# Shaping a minibinder for an FMN-dependent NADH:quinone oxidoreductase

How does a small helical protein cover exposed aromatic rings while satisfying the polar groups around them? This is the problem posed by a site on the FMN-dependent NADH:quinone oxidoreductase of Gammaproteobacteria. The target presents F61 on a helix and Y122 on a strand, each followed by a loop with polar side chains and backbone groups. Burying a ring is generally favorable, but burying a polar group has a cost unless a new partner replaces the water it loses.

Target sequence: MTQQNILLVNSSGRFEGSVTRQLSQLIVEQLKVGADNSNLVTRELTEGLPFINEEWIGATFTPVENRNQAQKHVLEFSDELVNELQLADTIVIASPIYNFSIPAVLKAWIDLTARAQLTFKYTENGPIGLIENKKIYVAIASGGVPIGSAMDFASPYLKQALGFIGLTDVTIVDASSINLAGDKNEKVAKAQIAELLEPVKSGEQESN

Starting binder, 70 residues: MKVFRIWSDDPEEHKRRHREAFRYAREKALSNGLTEDAAELFFAYIVMVSQGVVTPEDLERAYQEMLENK

Backbone model:
Amino acid sequence: MTQQNILLVNSSGRFEGSVTRQLSQLIVEQLKVGADNSNLVTRELTEGLPFINEEWIGATFTPVENRNQAQKHVLEFSDELVNELQLADTIVIASPIYNFSIPAVLKAWIDLTARAQLTFKYTENGPIGLIENKKIYVAIASGGVPIGSAMDFASPYLKQALGFIGLTDVTIVDASSINLAGDKNEKVAKAQIAELLEPVKSGEQESN
Amino acid sequence: MKVFRIWSDDPEEHKRRHREAFRYAREKALSNGLTEDAAELFFAYIVMVSQGVVTPEDLERAYQEMLENK
């Protein structure tokens, strides 16, 4: 029996005509085909998120048992985001490239999920991430910057930031490698995505 | 309260400073009766001071609050 909890994080500024939303939806649909049961939580970032500030920082570094009501309140949304990460088996992140990097709203989501003692901690030998055993797909679209090239500041940053909280099993799905254009290409896109989602063979399966 | 400059362009010096700060934070917190979790959070504060995110005064205030609630 396979149960899959899927978290979909959408950061595109467009709802209609968005390549990353189209790709991320196809990835989610293919994940559902592979599971006996699935649950989807959708996190929409497009409307904006609170940015971290002095009050938020102070609250995160106050031990849980010492937090007053205002500190608990300022952390509520961040706690919700962390809970979504903790409950998910697979996370799908839709990220267009805006100005060589990720959208500002996705950066805000990253900031709000980096929580001391919840998603990372410092040890004697440096930081370690606390969110474990999650598979990450990042649906990336770029108008002219080849993903993985020297001008792509989005995918390396995402790998670094996600890895910091323990999300190390990251697969970048470049929209340019999927046949999304036109109504007639849906079958091809689904087949391409199904192939990407297939378990890789021995030794390469996410070993991190 | 001791203030640490953890960052170094030399990776080995950076690791040494990190370990020094970690051990200081842990020994100070545990010897004053704080929990393991509080000690780890105290170290996280020390790291934030070294990064310029919060001030040494903020660190001292946060530490004293931890002691008052132990």

At the start, binder helix 1 lays H18, R19, F22 and R23 along the target loop from T123 to G126. Helix 2 covers the two target rings, and helix 3 reaches target P63 and N66.

Each step makes one or more substitutions in the template, meaning the best design so far. Residues belong to the binder unless marked as the target's. All structures and binding outcomes here are computed, not measured.

## Step 1: A62K

What is the predicted binding verdict on A62K?

Result: Favorable, with stronger predicted binding.

A62, on helix 3, has no lasting contact with the target. Lysine reaches across and forms hydrogen bonds to the backbone of target G58 and to target T62. Its long, flexible chain ends in a hydrogen-bond donor, which probably suits a polar edge that alanine is too short to reach. K62 enters the template.

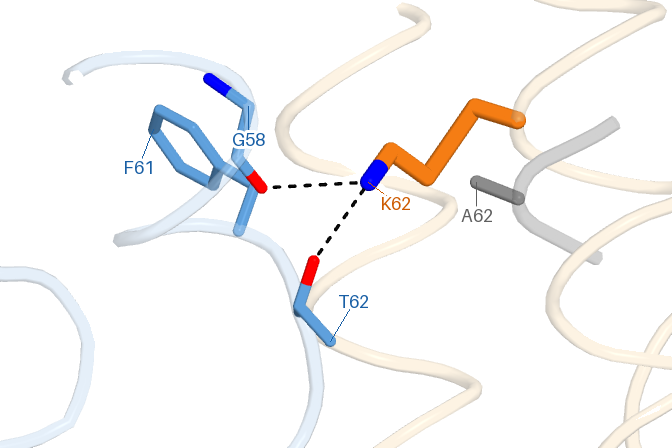
A62K beside target G58, F61 and T62, with the old side chain in gray, the new one in orange and target residues in blue. In every panel, a dashed line is a polar contact in that particular model; the text counts only contacts that most of the models share.

## Step 2: R19K+M66Y

How does modelled binding shift, if at all, with R19K+M66Y?

Result: It shifts upward in the prediction.

On helix 3, M66 only grazes target F61, whereas Y66 hydrogen-bonds to that residue's backbone and rests against target P63. Aromatic rings pair well with proline, and tyrosine adds a hydroxyl. On helix 1, K19 keeps arginine's contact with target E124 but loses its hydrogen bond to target N125. Elsewhere, K62 settles against target F61, while E40 loses contacts with target Q117, K121 and Y122. Tyrosine seems the likelier contributor, though this step cannot separate the two. Both are carried forward.

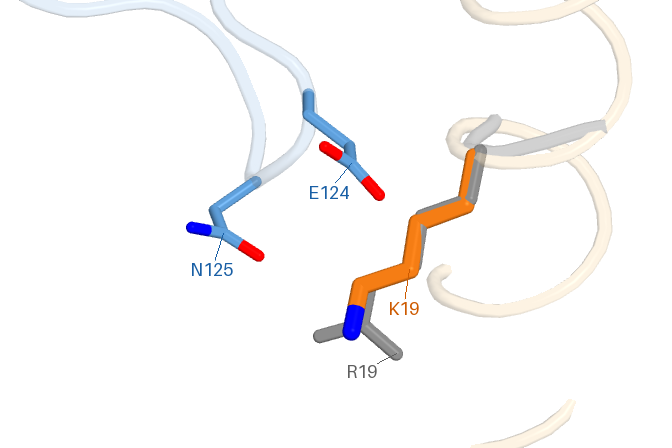
R19K beside target E124 and N125.

## Step 3: K19Y+F43M

Is the K19Y+F43M variant predicted to bind more tightly than the template?

Result: No, predicted binding is far weaker.

In the template, K19 lies against target E124, and F43 on helix 2 meets target Y122. The variant cannot be placed reliably on the target, so its contacts are unknown. Losing a positive charge beside glutamate could matter, as could losing a ring beside tyrosine. The template stays.

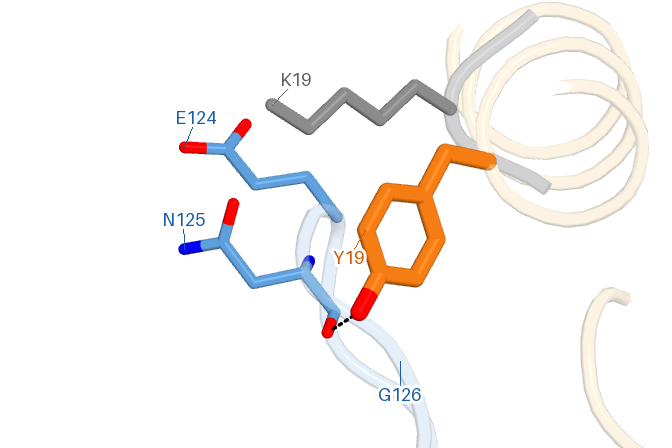
K19Y with target E124, N125 and G126.

## Step 4: F22K+A44I+N69Y

If F22K+A44I+N69Y were the only difference from the template, would predicted binding remain the same?

Result: No, it would be expected to fall sharply.

No trustworthy bound arrangement emerges. Lysine puts a charge where F22 covers target T123 and E124, isoleucine adds branched bulk where A44 meets target F61 and Y122, and tyrosine enlarges the residue touching target N66. Any of these could disturb the fit, and none is kept.

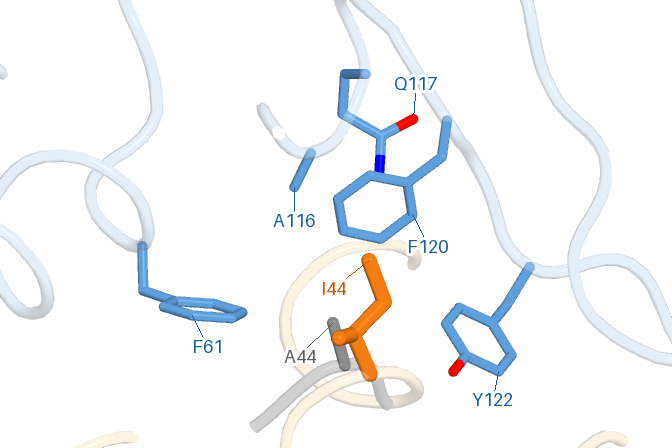
A44I among target F61, A116, Q117, F120 and Y122.

## Step 5: D9A+S50N

What is the computed verdict on D9A+S50N?

Result: Unfavorable, with weaker predicted binding.

Neither loop position 9 nor helix 2 position 50 steadily touches the target, before or after. D58 no longer sits near the like charge of target E54, which should hardly hurt, so the contacts do not explain the decline. Both substitutions are dropped.

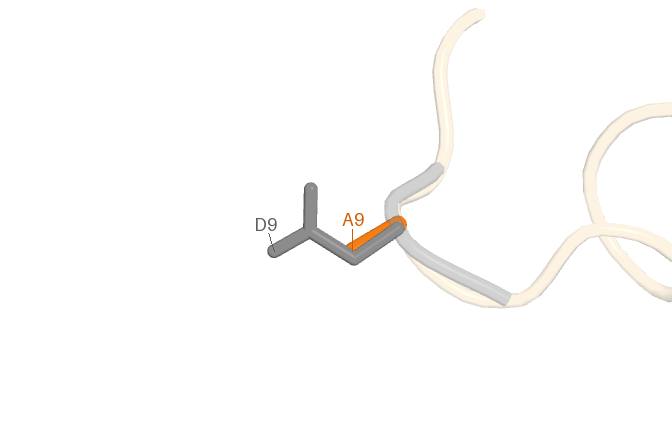
D9A, with no target residue near enough to draw.

## Step 6: F22Y+E65D+N69Q

Which way, if any, does predicted binding move with F22Y+E65D+N69Q?

Result: The prediction moves downward.

Y22 covers target T123 and E124 just as phenylalanine does. Shortening binder E65 removes a faint contact with target T62, and Q69 adds a hydrogen bond to target N66. These changes offer no clear cause, but they show that an extra hydrogen bond does not guarantee a better design. The template is unchanged.

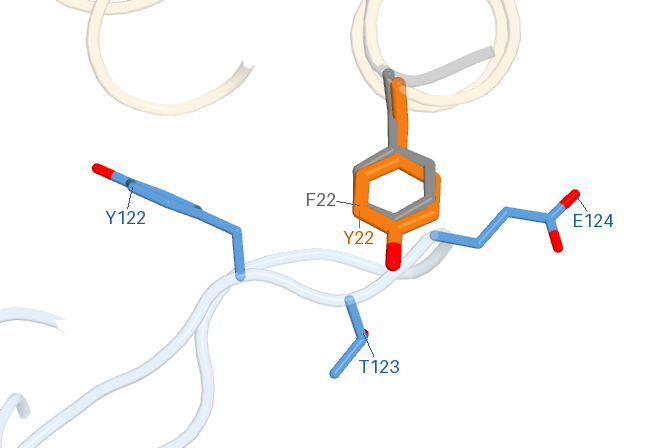
F22Y beside target Y122, T123 and E124.

## Step 7: V53M+K62N

Is V53M+K62N expected to hold the target more tightly than the template does?

Result: No, modelled binding is much weaker.

N62 loses lysine's hydrogen bonds to target G58 and T62 and only brushes target F61. Asparagine can donate hydrogen bonds, but it is probably too short here. In a loop, M53 loses valine's slight contact with target I57. F22 and E40 gain contacts around target Y122, evidently without making up the difference. Neither substitution is kept.

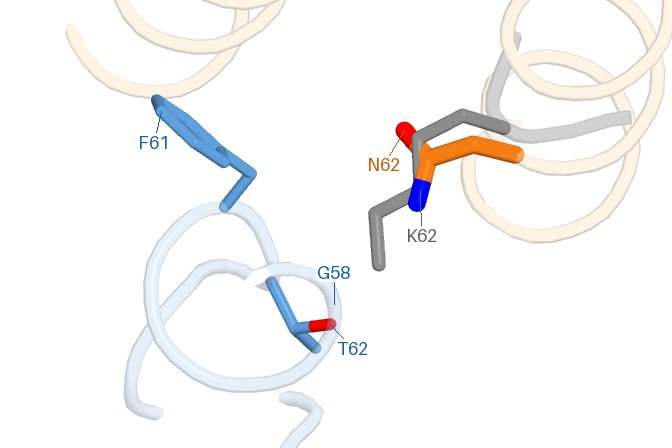
K62N beside target G58, F61 and T62.

## Step 8: F22Q+D37S+Y66P

With only F22Q+D37S+Y66P changed, would predicted binding stay the same?

Result: No, the prediction drops steeply.

The variant has no dependable placement on the target. It gives up the F22 ring against target T123 and E124 and the Y66 side chain against target F61 and P63. It also alters D37, whose backbone hydrogen-bonds to target Q117. Proline may distort helix 3 as well, but the causes cannot be separated. The template stands.

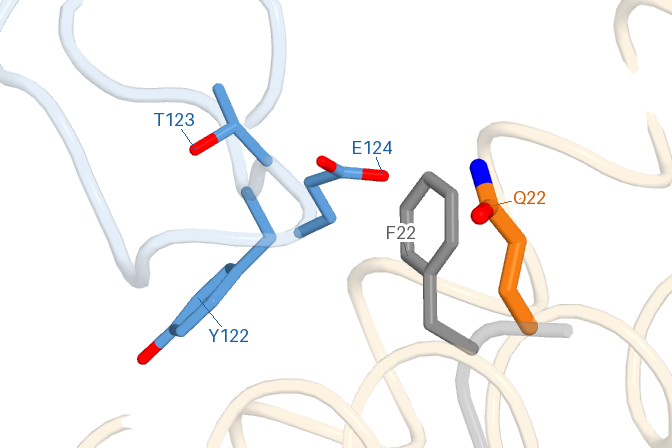
F22Q with target Y122, T123 and E124.

## Step 9: N32D

What verdict does N32D receive?

Result: Indifferent, with no real change in predicted binding.

This helix 1 position makes no steady target contact as either asparagine or aspartate, so the added charge presumably has little to act on. N32 is retained.

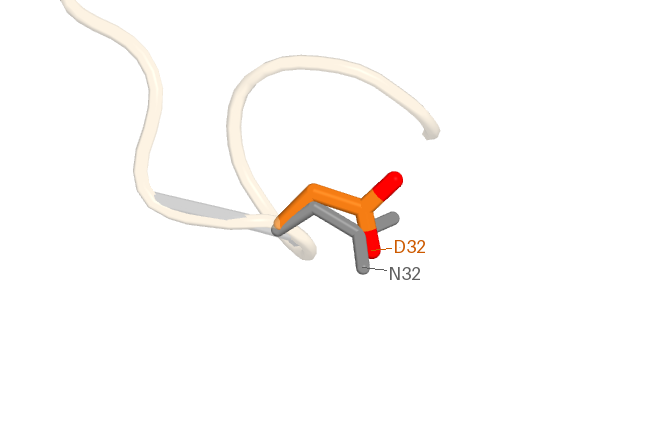
N32D, with no target residue close enough to show.

## Step 10: Y24W

How does binding shift, if at all, with Y24W?

Result: Predicted binding barely shifts.

Position 24, also on helix 1, stays out of the interface with either ring. Tryptophan's larger surface finds no target partner, and the template is unchanged.

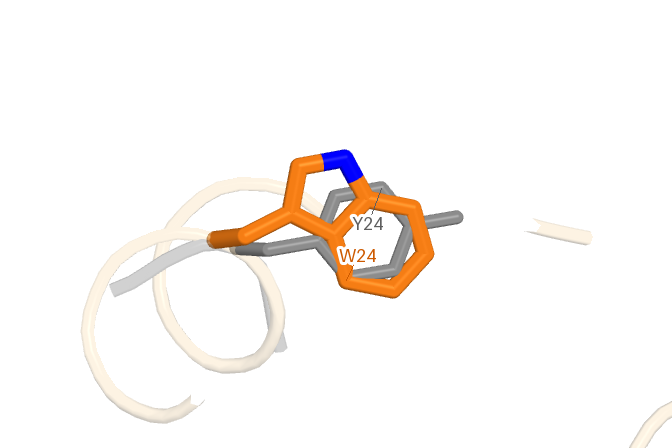
Y24W, with no target residue within drawing range.

## Step 11: H18Q+Y66W

Does H18Q+Y66W bind more tightly than the template in the prediction?

Result: No, computed binding is far weaker.

H18 fits against target Y122, E124 and G126 and hydrogen-bonds to the backbone of target T123 and G126. Glutamine replaces this network with a hydrogen bond to the backbone of target E124. W66 still meets target P63, and its backbone bonds to target N66, but the bond to target F61 is gone.

Meanwhile, V47 and M48 lose target Y122 and I57, while T35 and D37 gain contacts with target E65 and Q117, suggesting that the binder shifts. Either substitution could be responsible, and both are discarded.

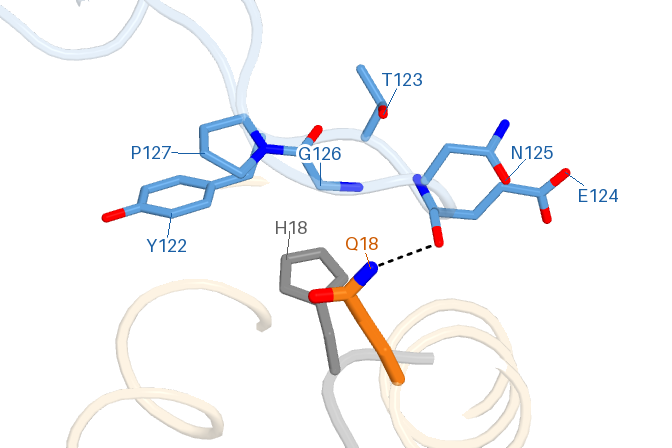
H18Q along the target segment from Y122 to P127.

## Step 12: Y24W+K28L+M48L

If Y24W+K28L+M48L were the only difference, would binding remain the same?

Result: No, it is predicted to increase.

On helix 2, L48 keeps methionine's contact with target F61 but loses target I57. W24 and L28 on helix 1 have no steady target contact, and K19 slips off target E124. The contacts therefore do not explain the gain. Leucine is less flexible than methionine, and the other changes might steady the fold, but these are conjectures. Y24W alone is neutral in step 10, pointing to the leucines or the combination. All three enter the template.

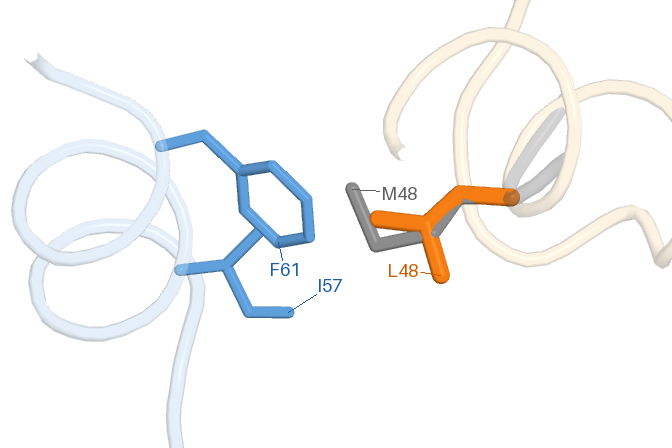
M48L beside target I57 and F61.

## Step 13: L41F+A44G

What is the binding verdict on L41F+A44G?

Result: Indifferent, with predicted binding about the same.

On helix 2, L41 touches target F61, P63 and Q117, and phenylalanine extends that patch to target T62 and A116. Glycine, however, nearly loses alanine's contacts with target F61 and Y122. H18 also leaves target Y122, while K19 regains target E124. Gains and losses may cancel, and neither substitution is adopted.

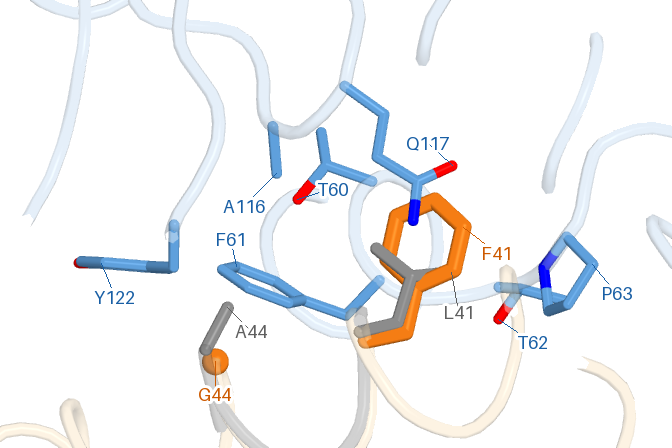
L41F+A44G among target residues including F61, T62, P63, A116, Q117 and Y122.

## Step 14: A44L

Does A44L shift modelled binding, and in which direction?

Result: The prediction shifts far downward.

Leucine keeps contact with target F61 and Y122 and also reaches target F120. Yet K62 loses its hydrogen bonds to target G58 and T62, and N69 leaves target N66. The larger side chain probably acts as a wedge, holding helix 3 away from its partners. Crowding would also fit step 4, which includes A44I. A44 stays.

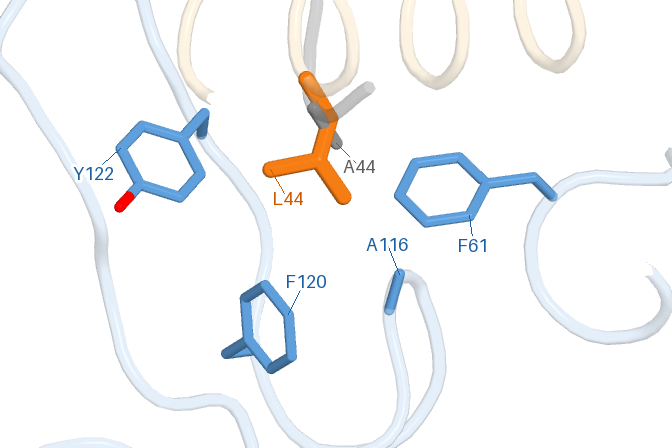
A44L among target F61, A116, F120 and Y122.

## Step 15: L41Y+N69Q

Is L41Y+N69Q predicted to bind more tightly than the template?

Result: No, predicted binding is essentially unchanged.

Like phenylalanine, Y41 adds contacts with target T62 and A116. Q69 rests against target N66 as asparagine does. Position 41 appears to have room for a ring, although neither design containing one gains from it. The template keeps L41 and N69.

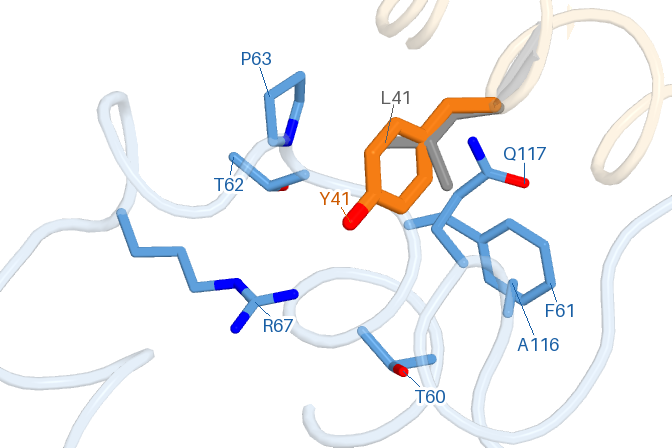
L41Y among target residues including F61, T62, P63, A116 and Q117.

## Step 16: L48M+S50D+Y66M

Would binding hold steady if L48M+S50D+Y66M were the only change?

Result: No, it would be expected to decrease.

M48 regains target I57, and D50, like serine, has no stable target contact. M66 loses the hydrogen bond to the backbone of target F61 and only skims target F61 and P63. K62 also loses its packing against target F61. Parts of two earlier gains are reversed here and a charge is added, so no single cause is established. None of the three is kept.

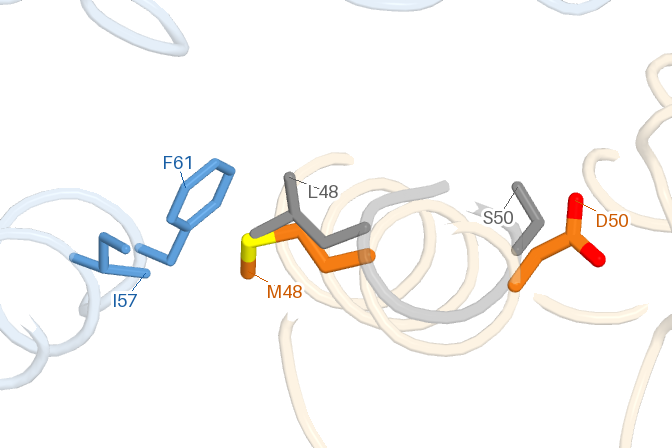
L48M+S50D with target I57 and F61.

## Step 17: Y66L

What is the modelled verdict on Y66L?

Result: Unfavorable, with weaker predicted binding.

Leucine still rests against target P63, but its side chain cannot hydrogen-bond to the backbone of target F61. E40 gains contacts with target K121 and Y122 without offsetting the loss. This lone substitution suggests that nonpolar contact is not enough at position 66, in keeping with the poorer designs carrying proline, tryptophan or methionine there. Y66 stays.

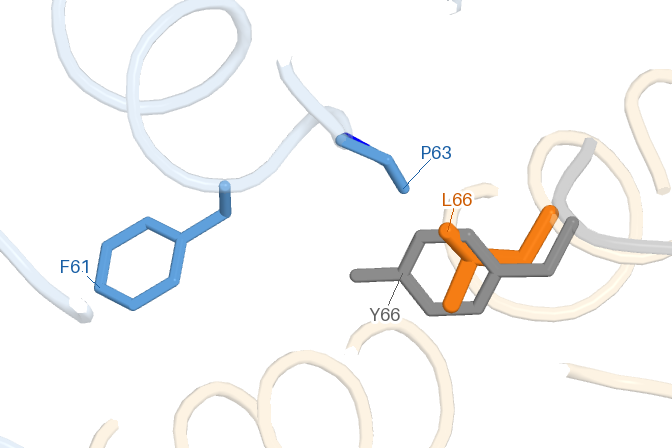
Y66L beside target F61 and P63.

## Step 18: E40I+K62A

How does predicted binding shift, if at all, with E40I+K62A?

Result: It shifts sharply downward in the prediction.

On helix 2, I40 trades glutamate's hydrogen bond with target Q117 for packing against target K121. A62 loses all of lysine's contacts with target G58, F61 and T62. Step 1 makes the loss of lysine a likely contributor, though E40I may add to the decline. Both are rejected.

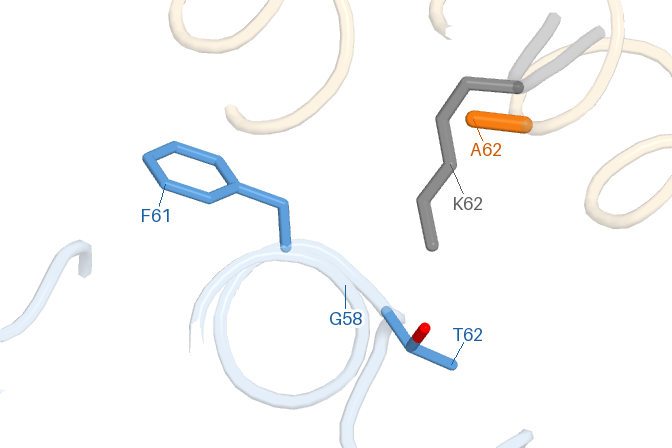
K62A beside target G58, F61 and T62.

## The resulting design

The best design is the template from step 12, which differs from the start by R19K+Y24W+K28L+M48L+A62K+M66Y. Its predicted binding is far stronger than the starting binder's, and its interface is modelled with confidence.

Final sequence: MKVFRIWSDDPEEHKRRHKEAFRWARELALSNGLTEDAAELFFAYIVLVSQGVVTPEDLERKYQEYLENK

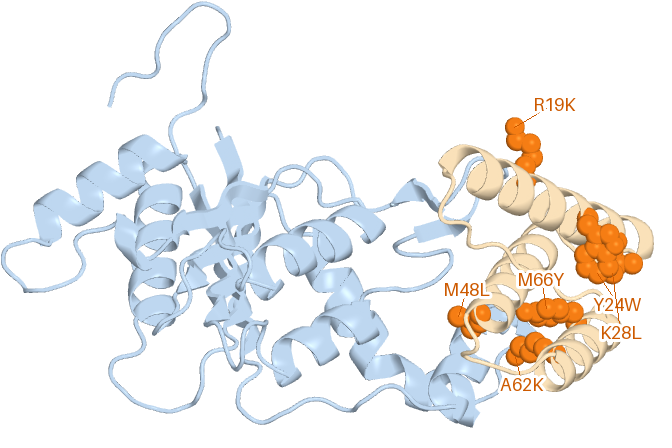
The whole final complex, with the target in pale blue, the binder in pale orange and side chains that differ from the start as orange spheres.

## What this target wants from a binder

The predictions favor a nonpolar center flanked by hydrogen bonds to the target's backbone. Helix 2 supplies the center: L41, Y45 and L48 meet target F61, F43 and V47 meet target Y122, and A44 touches both. Position 44 does best when small, whereas position 41 appears to accept leucine or an aromatic ring.

On helix 3, the best-supported preferences are a long donor, lysine, at 62 for target G58 and T62, and tyrosine at 66 for target P63 and the backbone of target F61. On helix 1, H18 bonds to the target loop's backbone, F22 covers target T123 and E124, and R23 forms a salt bridge with target E124. Keeping these is prudent, though H18 and F22 are only changed alongside other residues and R23 is never varied.

The predictions argue against bulk at 44, short side chains at 62 and replacing tyrosine at 66. They also caution against judging a substitution by its new contacts alone, since a side chain that touches more of the target can cost hydrogen bonds elsewhere.